User: An arginine on one strand of the target, a methylenetetrahydrofolate reductase from unclassified Elusimicrobiota, meets both a glutamate and a tyrosine of this antibody Fv. What surrounds it?

Target: MTVMEGQTLCPGVTEVRRITPTLFGVRVTHLLASKLKKLSELHRVNAKSDLFCFEVNPPDKSTEGALKRFKEIVVKAGLGPYFGIGTFPEF

Starting Fv: VH: EVQLQQSGPELEKPGASVKISCKASGYDIDDFVINWVKQSNGKSLEWIGNIVPFIDKVSYNQKFKGRATLTVDKSSSTAYMQLKSLTSEDSAVYYCARLDIYDPAIDYWGQGTTLTVSS VL: DIQMTQSPASLSASVGETVTITCRASKNVGKELAWYQQKQGKSPQLLVYNANKLGEGVPSRFSGSGSGTQFSLKINSLQPEDFGSYYCQHSYDDPLTFGGGTKLEIK

The predicted pose of the binder on its target:
Amino acid sequence: MTVMEGQTLCPGVTEVRRITPTLFGVRVTHLLASKLKKLSELHRVNAKSDLFCFEVNPPDKSTEGALKRFKEIVVKAGLGPYFGIGTFPEF
Amino acid sequence: EVQLQQSGPELEKPGASVKISCKASGYDIDDFVINWVKQSNGKSLEWIGNIVPFIDKVSYNQKFKGRATLTVDKSSSTAYMQLKSLTSEDSAVYYCARLDIYDPAIDYWGQGTTLTVSS
Amino acid sequence: DIQMTQSPASLSASVGETVTITCRASKNVGKELAWYQQKQGKSPQLLVYNANKLGEGVPSRFSGSGSGTQFSLKINSLQPEDFGSYYCQHSYDDPLTFGGGTKLEIK
Repeated sequence: MTVMEGQTLCPGVTEVRRITPTLFGVRVTHLLASKLKKLSELHRVNAKSDLFCFEVNPPDKSTEGALKRFKEIVVKAGLGPYFGIGTFPEF
Repeated sequence: EVQLQQSGPELEKPGASVKISCKASGYDIDDFVINWVKQSNGKSLEWIGNIVPFIDKVSYNQKFKGRATLTVDKSSSTAYMQLKSLTSEDSAVYYCARLDIYDPAIDYWGQGTTLTVSS
Repeated sequence: DIQMTQSPASLSASVGETVTITCRASKNVGKELAWYQQKQGKSPQLLVYNANKLGEGVPSRFSGSGSGTQFSLKINSLQPEDFGSYYCQHSYDDPLTFGGGTKLEIK
């Protein structure tokens, strides 16, 4: 399956797709795409695209595993709350 | 217009190496995956491997690992497939073919390169 | 490796007939399946991807169906230009593998 149903996706993600057996893409809402463009773990396909590609290794070579990997990447970058993961610090 | 132009026919002896080129035009090579496919006897199709230029990653069919080398020269938009230690079993037509990342499909194939390995 | 078993190996049919070619995967490949047409002396050309989506410019008389392990390519109202060989191919896991092909001959 190359695209997940919308009900299994997190906020800010509109599509998860398989490109090759180990390369996956996540499409995000337009407003969030600019926040992701500098993350080295993600390759933005075409500089104006909302599609970001990354590798997914065993055992999680699936769209579910790809979404999990994407969440790990964005949480590490402090962007989790934009995707419904955690909250921003109070200041 | 999209084109994948492959280098011409090759005639080699057993034990030699060959390097086949595949020049891409009409699109940005960084937006696609390049696959290589062998066709034996005008019928049997076998995947050799692919290269993902934008993350510089190559994947190989285990059958060809160690003998096949896939590379890309982004400045010339040209993909290469090198096959070493040739045998007569390597006589075949070799294709490059691109995979569209935006709507994953292998949508264009090169014209093919005939390799003949004879003793 | 996932084996793709394609049938029939050869098929003769008349212009105007409807034909169906089948492809069975040895493992569940979801919808990660494509169909190609190869005319004599030419490169393969995409017909169907993701099991049931037509490639650019492919006539609507072609249709693909199936998921998991069983897939079909249907050609309605066969035309003279449809003769040649047809291949299925999965893209679920490495290595990508092809069916053995179906040679379609016009009576």

Advisor: Numbering each chain sequentially, that is target Arg18, held by light-chain Glu32 and Tyr92. It lies in an Arg17–Thr22 stretch that both antibody chains contact, while the heavy chain also reaches target Leu23, His43, Val45 and Cys53. All structures and verdicts on binding here are computed, not measured.

User: Heavy-chain N50S with V52T would impair recognition of the target. True?

Advisor: Not true; predicted recognition stays steady. In CDR-H2, Asn50 only grazes target Thr20, and Ser50 makes no lasting contact. Thr52 brushes target Leu23 as valine does. Both seem peripheral, and the starting design remains the baseline.

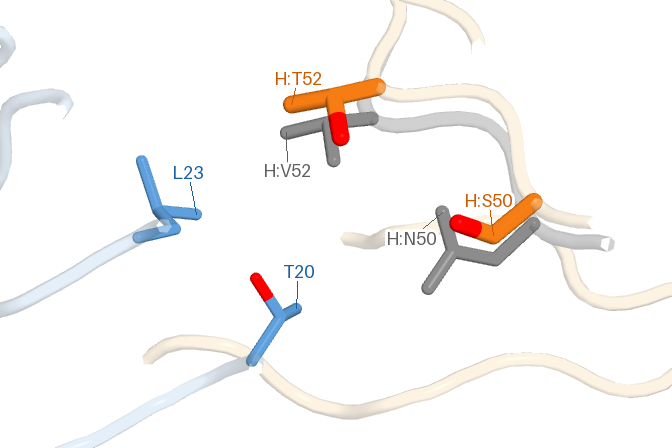
Heavy-chain N50S and V52T near target Thr20 and Leu23, with old side chains gray, new ones orange and target residues blue. Dashes in these pictures mark polar contacts in a single prediction; some don't hold up in repeat predictions, and the text doesn't count them.

User: If built, would heavy-chain D31P with Y102F beat the baseline at binding?

Advisor: Probably not; they'd be even. Pro31 in CDR-H1 gives up a hydrogen bond to the target Asn46 backbone. Phe102 in CDR-H3 keeps tyrosine's backbone bond to target Arg17 and its packing against Val45, Ser49 and Leu51, suggesting the hydroxyl adds little.

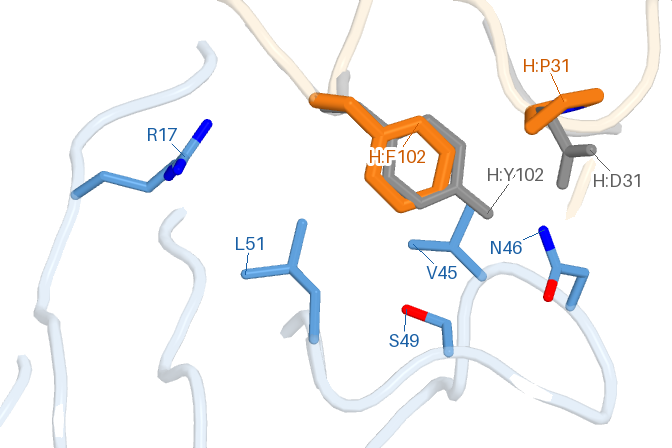
Heavy-chain D31P and Y102F with target Arg17, Val45, Asn46, Ser49 and Leu51.

User: Is binding enhanced by heavy-chain L99V?

Advisor: No, it is predicted to be essentially unaltered. The shorter CDR-H3 side chain no longer reaches target Ile19, while heavy-chain Phe54 and Ile55 shift their packing. That particular leucine contact appears dispensable.

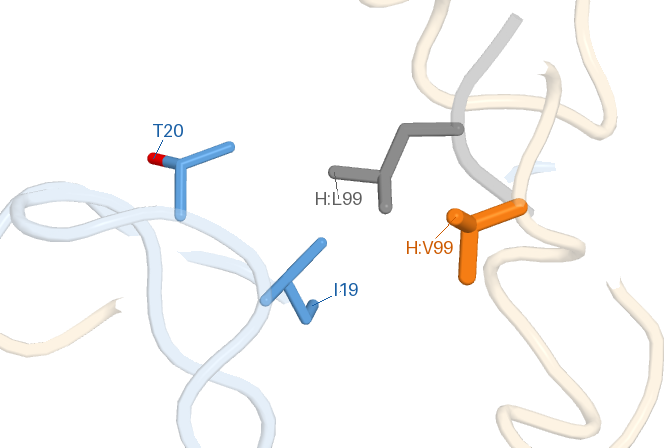
Heavy-chain L99V beside target Ile19 and Thr20.

User: Would heavy-chain F54T with light-chain S91W be a stronger or weaker candidate?

Advisor: Neither; it is modelled as equivalent. Phe54 rests against target Leu23, His43 and Cys53, whereas threonine only skims the last two. Trp91 in CDR-L3 lightly touches target Arg18 through Pro21, a little more than serine does. It might offset the lost ring, but the pair cannot establish that.

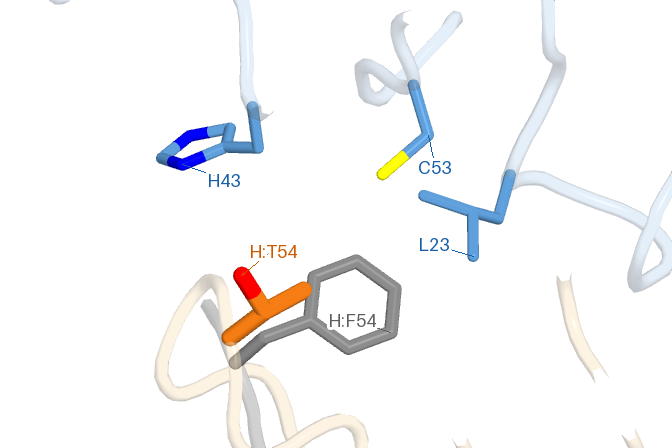
Heavy-chain F54T with target Leu23, His43 and Cys53.

User: Can heavy-chain L99S out-bind the baseline?

Advisor: No, it is predicted to fall far short. Leucine leans on target Ile19, but serine yields no reliable model of the complex. Since valine is tolerated without that contact, the position may need nonpolar bulk to support the loop.

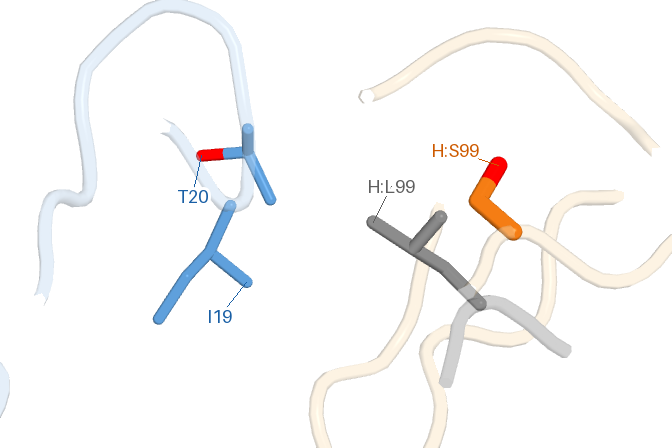
Heavy-chain L99S near target Ile19 and Thr20.

User: Does light-chain Y92L weaken or strengthen the grip?

Advisor: It strengthens the predicted grip, and this mutant becomes the baseline. Tyr92 lies against target Arg18 and bonds to it through the backbone, while leucine only grazes Arg18 and Pro21 in this model. The local contacts don't explain the gain, though heavy-chain Phe54 and Ile55 add packing on target Val45 and His43, respectively.

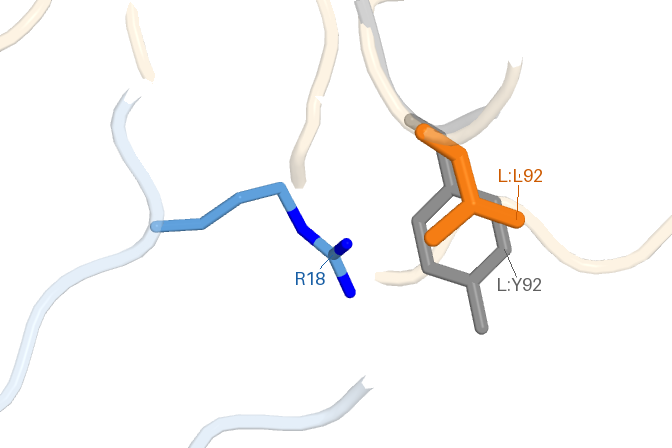
Light-chain Y92L beside target Arg18.

User: Light-chain D93L would impair recognition. True?

Advisor: True, recognition is expected to suffer. Asp93 in CDR-L3 forms a salt bridge with target Lys61. Uncharged leucine merely brushes target Pro21, so the lost charge pair is the likely cause. Aspartate stays.

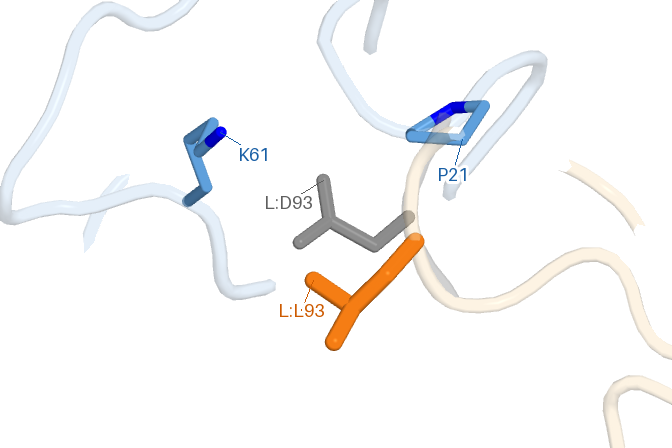
Light-chain D93L with target Pro21 and Lys61.

User: If built, would heavy-chain I101V with Y102Q beat the baseline?

Advisor: Most likely, yes, and both replacements carry forward. Val101 keeps isoleucine's contact with target Ile19 but loses Val45. In the baseline, Tyr102 has a backbone bond to target Arg27 and packs against Leu51. Gln102 retains both and adds hydrogen bonds to Arg27 and Ser49. An amide, able to donate and accept, plausibly suits this polar patch, though neither replacement is tested alone.

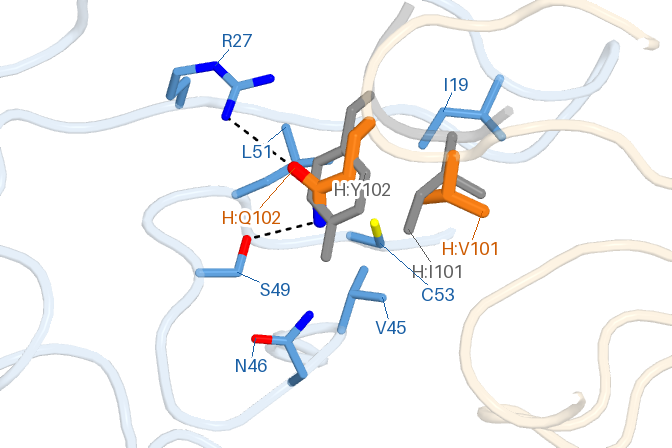
Heavy-chain I101V and Y102Q with target Ile19, Arg27, Val45, Ser49 and Leu51.

User: Is binding enhanced by heavy-chain Q102R with light-chain L92Y?

Advisor: No, predicted binding is diminished, so the baseline holds. Arg102 loses glutamine's hydrogen bonds and only skims target Arg17, Arg27 and Leu51, perhaps repelled by those arginines. Position 92 bonds to target Arg18 through its backbone with either residue here, but restoring tyrosine undoes an earlier gain, so both replacements may contribute.

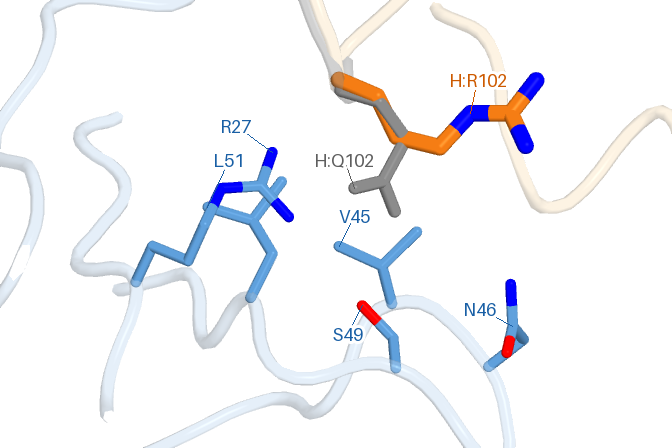
Heavy-chain Q102R with target Arg27, Ser49 and Leu51.

User: Would heavy-chain F54T with light-chain S91M be stronger or weaker?

Advisor: Weaker, the prediction suggests. Thr54 gives up firm packing on target Leu23 and Cys53, while Met91, like serine, makes only glancing contacts around target Arg18 and Pro21. Heavy-chain Lys57 also loses its bond to target Thr22. F54T breaks even with tryptophan at 91 on an earlier baseline, so threonine cannot take the blame alone.

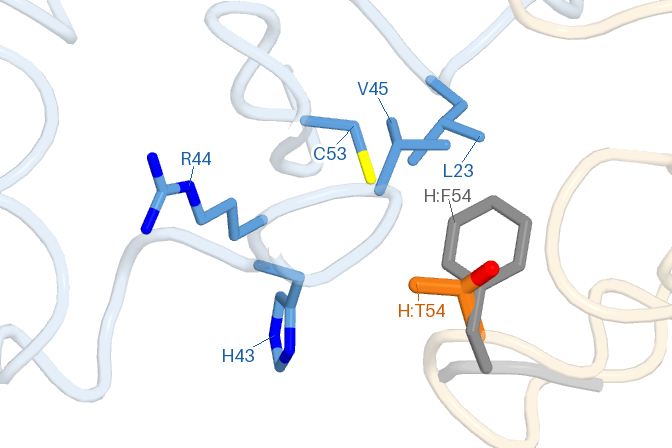
Heavy-chain F54T with target Leu23, His43, Val45 and Cys53.

User: Can light-chain D94E out-bind the baseline?

Advisor: No, it is predicted to tie, and aspartate stays. Both acids rest against target Pro21 without forming a salt bridge, so the extra methylene seems to offer nothing new.

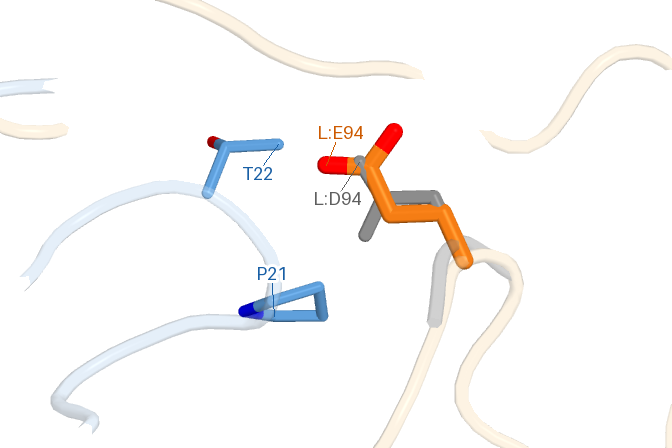
Light-chain D94E beside target Pro21 and Thr22.

User: Does heavy-chain K57R weaken or strengthen the grip?

Advisor: Neither; the computed grip is essentially unchanged. Arginine preserves this CDR-H2 position's salt bridge with target Glu55, gives up packing against it, and moves a hydrogen bond from target Thr22 to Thr20. Either positive residue seems to serve, and lysine remains.

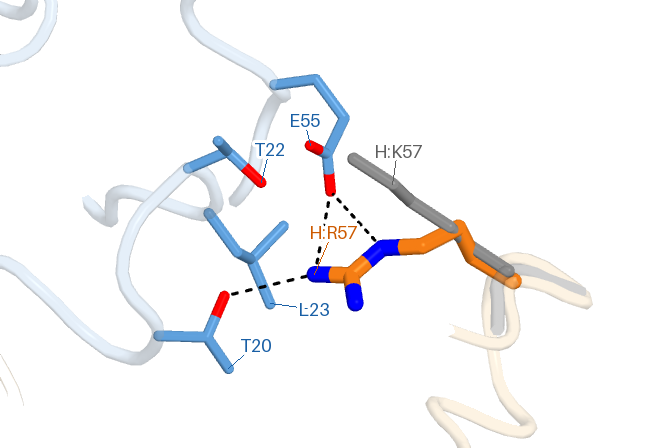
Heavy-chain K57R with target Thr20, Thr22 and Glu55.

User: Heavy-chain P104S would impair recognition. True?

Advisor: Not true; modelled recognition holds steady. Serine trades proline's packing on target Ile19 for a hydrogen bond to the target Arg18 backbone. Nearby, heavy-chain Gln102 and Asp103 gain backbone bonds to target Arg17, but Asp103 loses its salt bridge there. The exchanges seem to cancel, and proline stays.

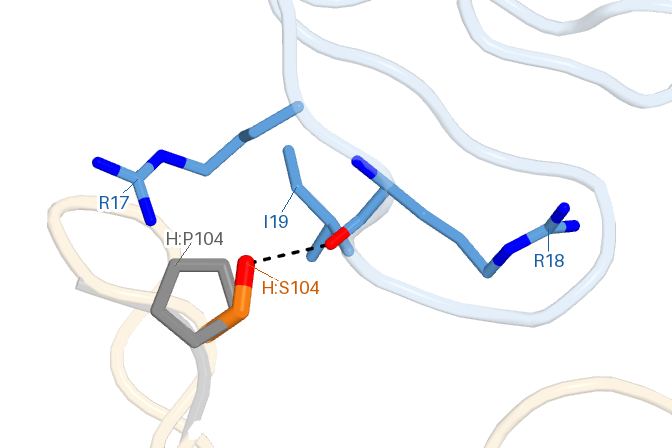
Heavy-chain P104S along target Arg17, Arg18 and Ile19.

User: If built, would heavy-chain F54Y beat the baseline?

Advisor: Probably not; it is expected to fall well short. The ring still meets target Leu23 but swaps Cys53 for His43. Heavy-chain Ile55 loses its His43 contact, and Gln102 a hydrogen bond to target Arg27. Since smaller threonine can be tolerated, the added hydroxyl may crowd this spot or be buried without a partner.

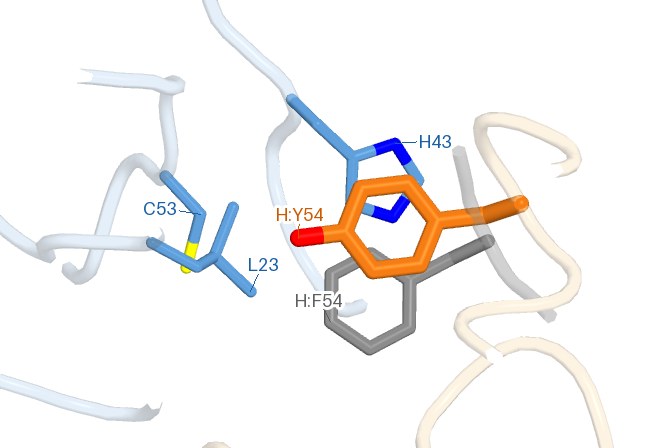
Heavy-chain F54Y with target Leu23, His43 and Cys53.

User: Is binding enhanced by heavy-chain L99P with light-chain L96F?

Advisor: No, predicted binding is greatly diminished. The leucines contact target Ile19 and Pro21, respectively, and the mutant has no dependable bound structure. Proline could distort CDR-H3, or phenylalanine could crowd Pro21, but the effects cannot be separated.

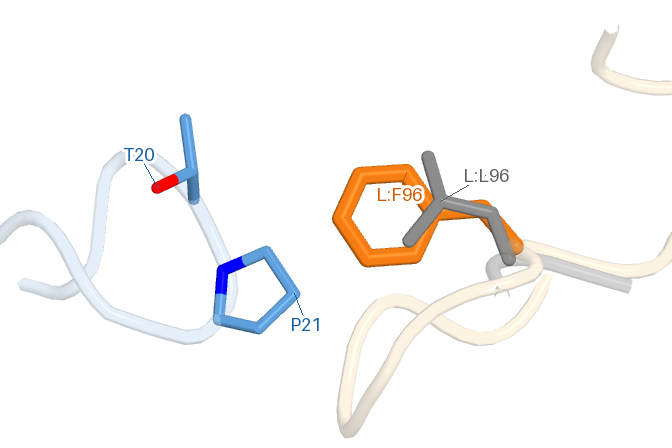
Light-chain L96F near target Thr20 and Pro21.

User: Would heavy-chain P104E with light-chain E32Q be stronger or weaker?

Advisor: Much weaker by prediction, with no trustworthy binding arrangement. Glutamine in CDR-L1 cannot reproduce Glu32's salt bridge with target Arg18, and glutamate puts a charge where Pro104 meets nonpolar target Ile19. Serine's tolerance at 104 suggests that losing proline is not itself the problem, but either new residue could be.

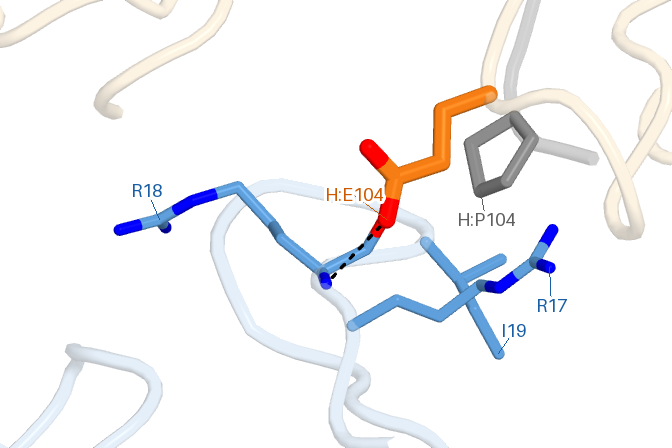
Heavy-chain P104E beside target Arg17, Arg18 and Ile19.

User: Can heavy-chain D107E out-bind the baseline?

Advisor: Yes, it is predicted to, and it becomes the baseline. Neither acid at this CDR-H3 position makes steady contact with the target. Elsewhere, heavy-chain Phe54 gains target Arg44, Ile55 gains Leu23, and Val101 forms a backbone bond to Arg17, while a few contacts lapse, including Leu99's with Ile19. The effect is presumably indirect, perhaps through loop shape.

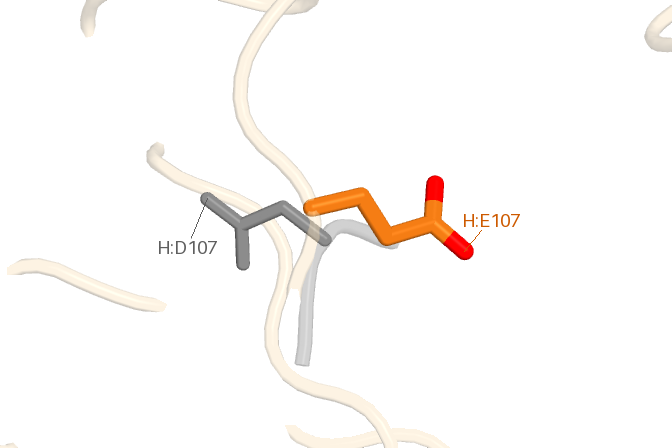
Heavy-chain D107E, with no target residue close enough to be drawn.

User: Which design is best overall?

Advisor: The one combining light-chain Y92L with heavy-chain I101V, Y102Q and D107E. Its predicted binding is far better than the starting design's, and its interface is modelled with confidence.

Final Fv: VH: EVQLQQSGPELEKPGASVKISCKASGYDIDDFVINWVKQSNGKSLEWIGNIVPFIDKVSYNQKFKGRATLTVDKSSSTAYMQLKSLTSEDSAVYYCARLDVQDPAIEYWGQGTTLTVSS VL: DIQMTQSPASLSASVGETVTITCRASKNVGKELAWYQQKQGKSPQLLVYNANKLGEGVPSRFSGSGSGTQFSLKINSLQPEDFGSYYCQHSLDDPLTFGGGTKLEIK

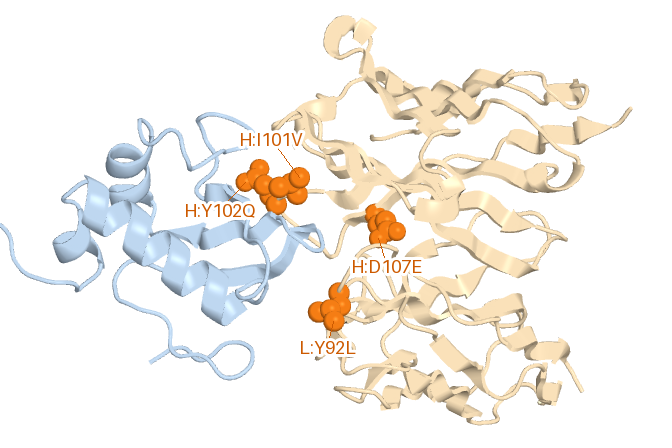
The final complex, with target pale blue, binder pale orange and changed side chains as orange spheres.

User: What does this target want from a binder?

Advisor: The predictions favor complementary charges: light-chain Glu32 against target Arg18, light-chain Asp93 against target Lys61, and lysine or arginine at heavy-chain 57 against target Glu55. They favor heavy-chain Phe54 and Ile55 covering the target's Leu23 and His43 patch, with light-chain Leu96 on target Pro21 and leucine at light-chain 92.

In CDR-H3, they favor leucine or valine at 99, glutamate at 107, and Val101 paired with Gln102, which together make backbone bonds to target Arg17 and Arg27 and a hydrogen bond to Ser49.

They disfavor serine at heavy-chain 99, tyrosine at heavy-chain 54 and leucine in place of light-chain Asp93. Heavy-chain Q102R, L99P and P104E, and light-chain L96F and E32Q, also warrant caution, although each fares poorly only as half of a pair.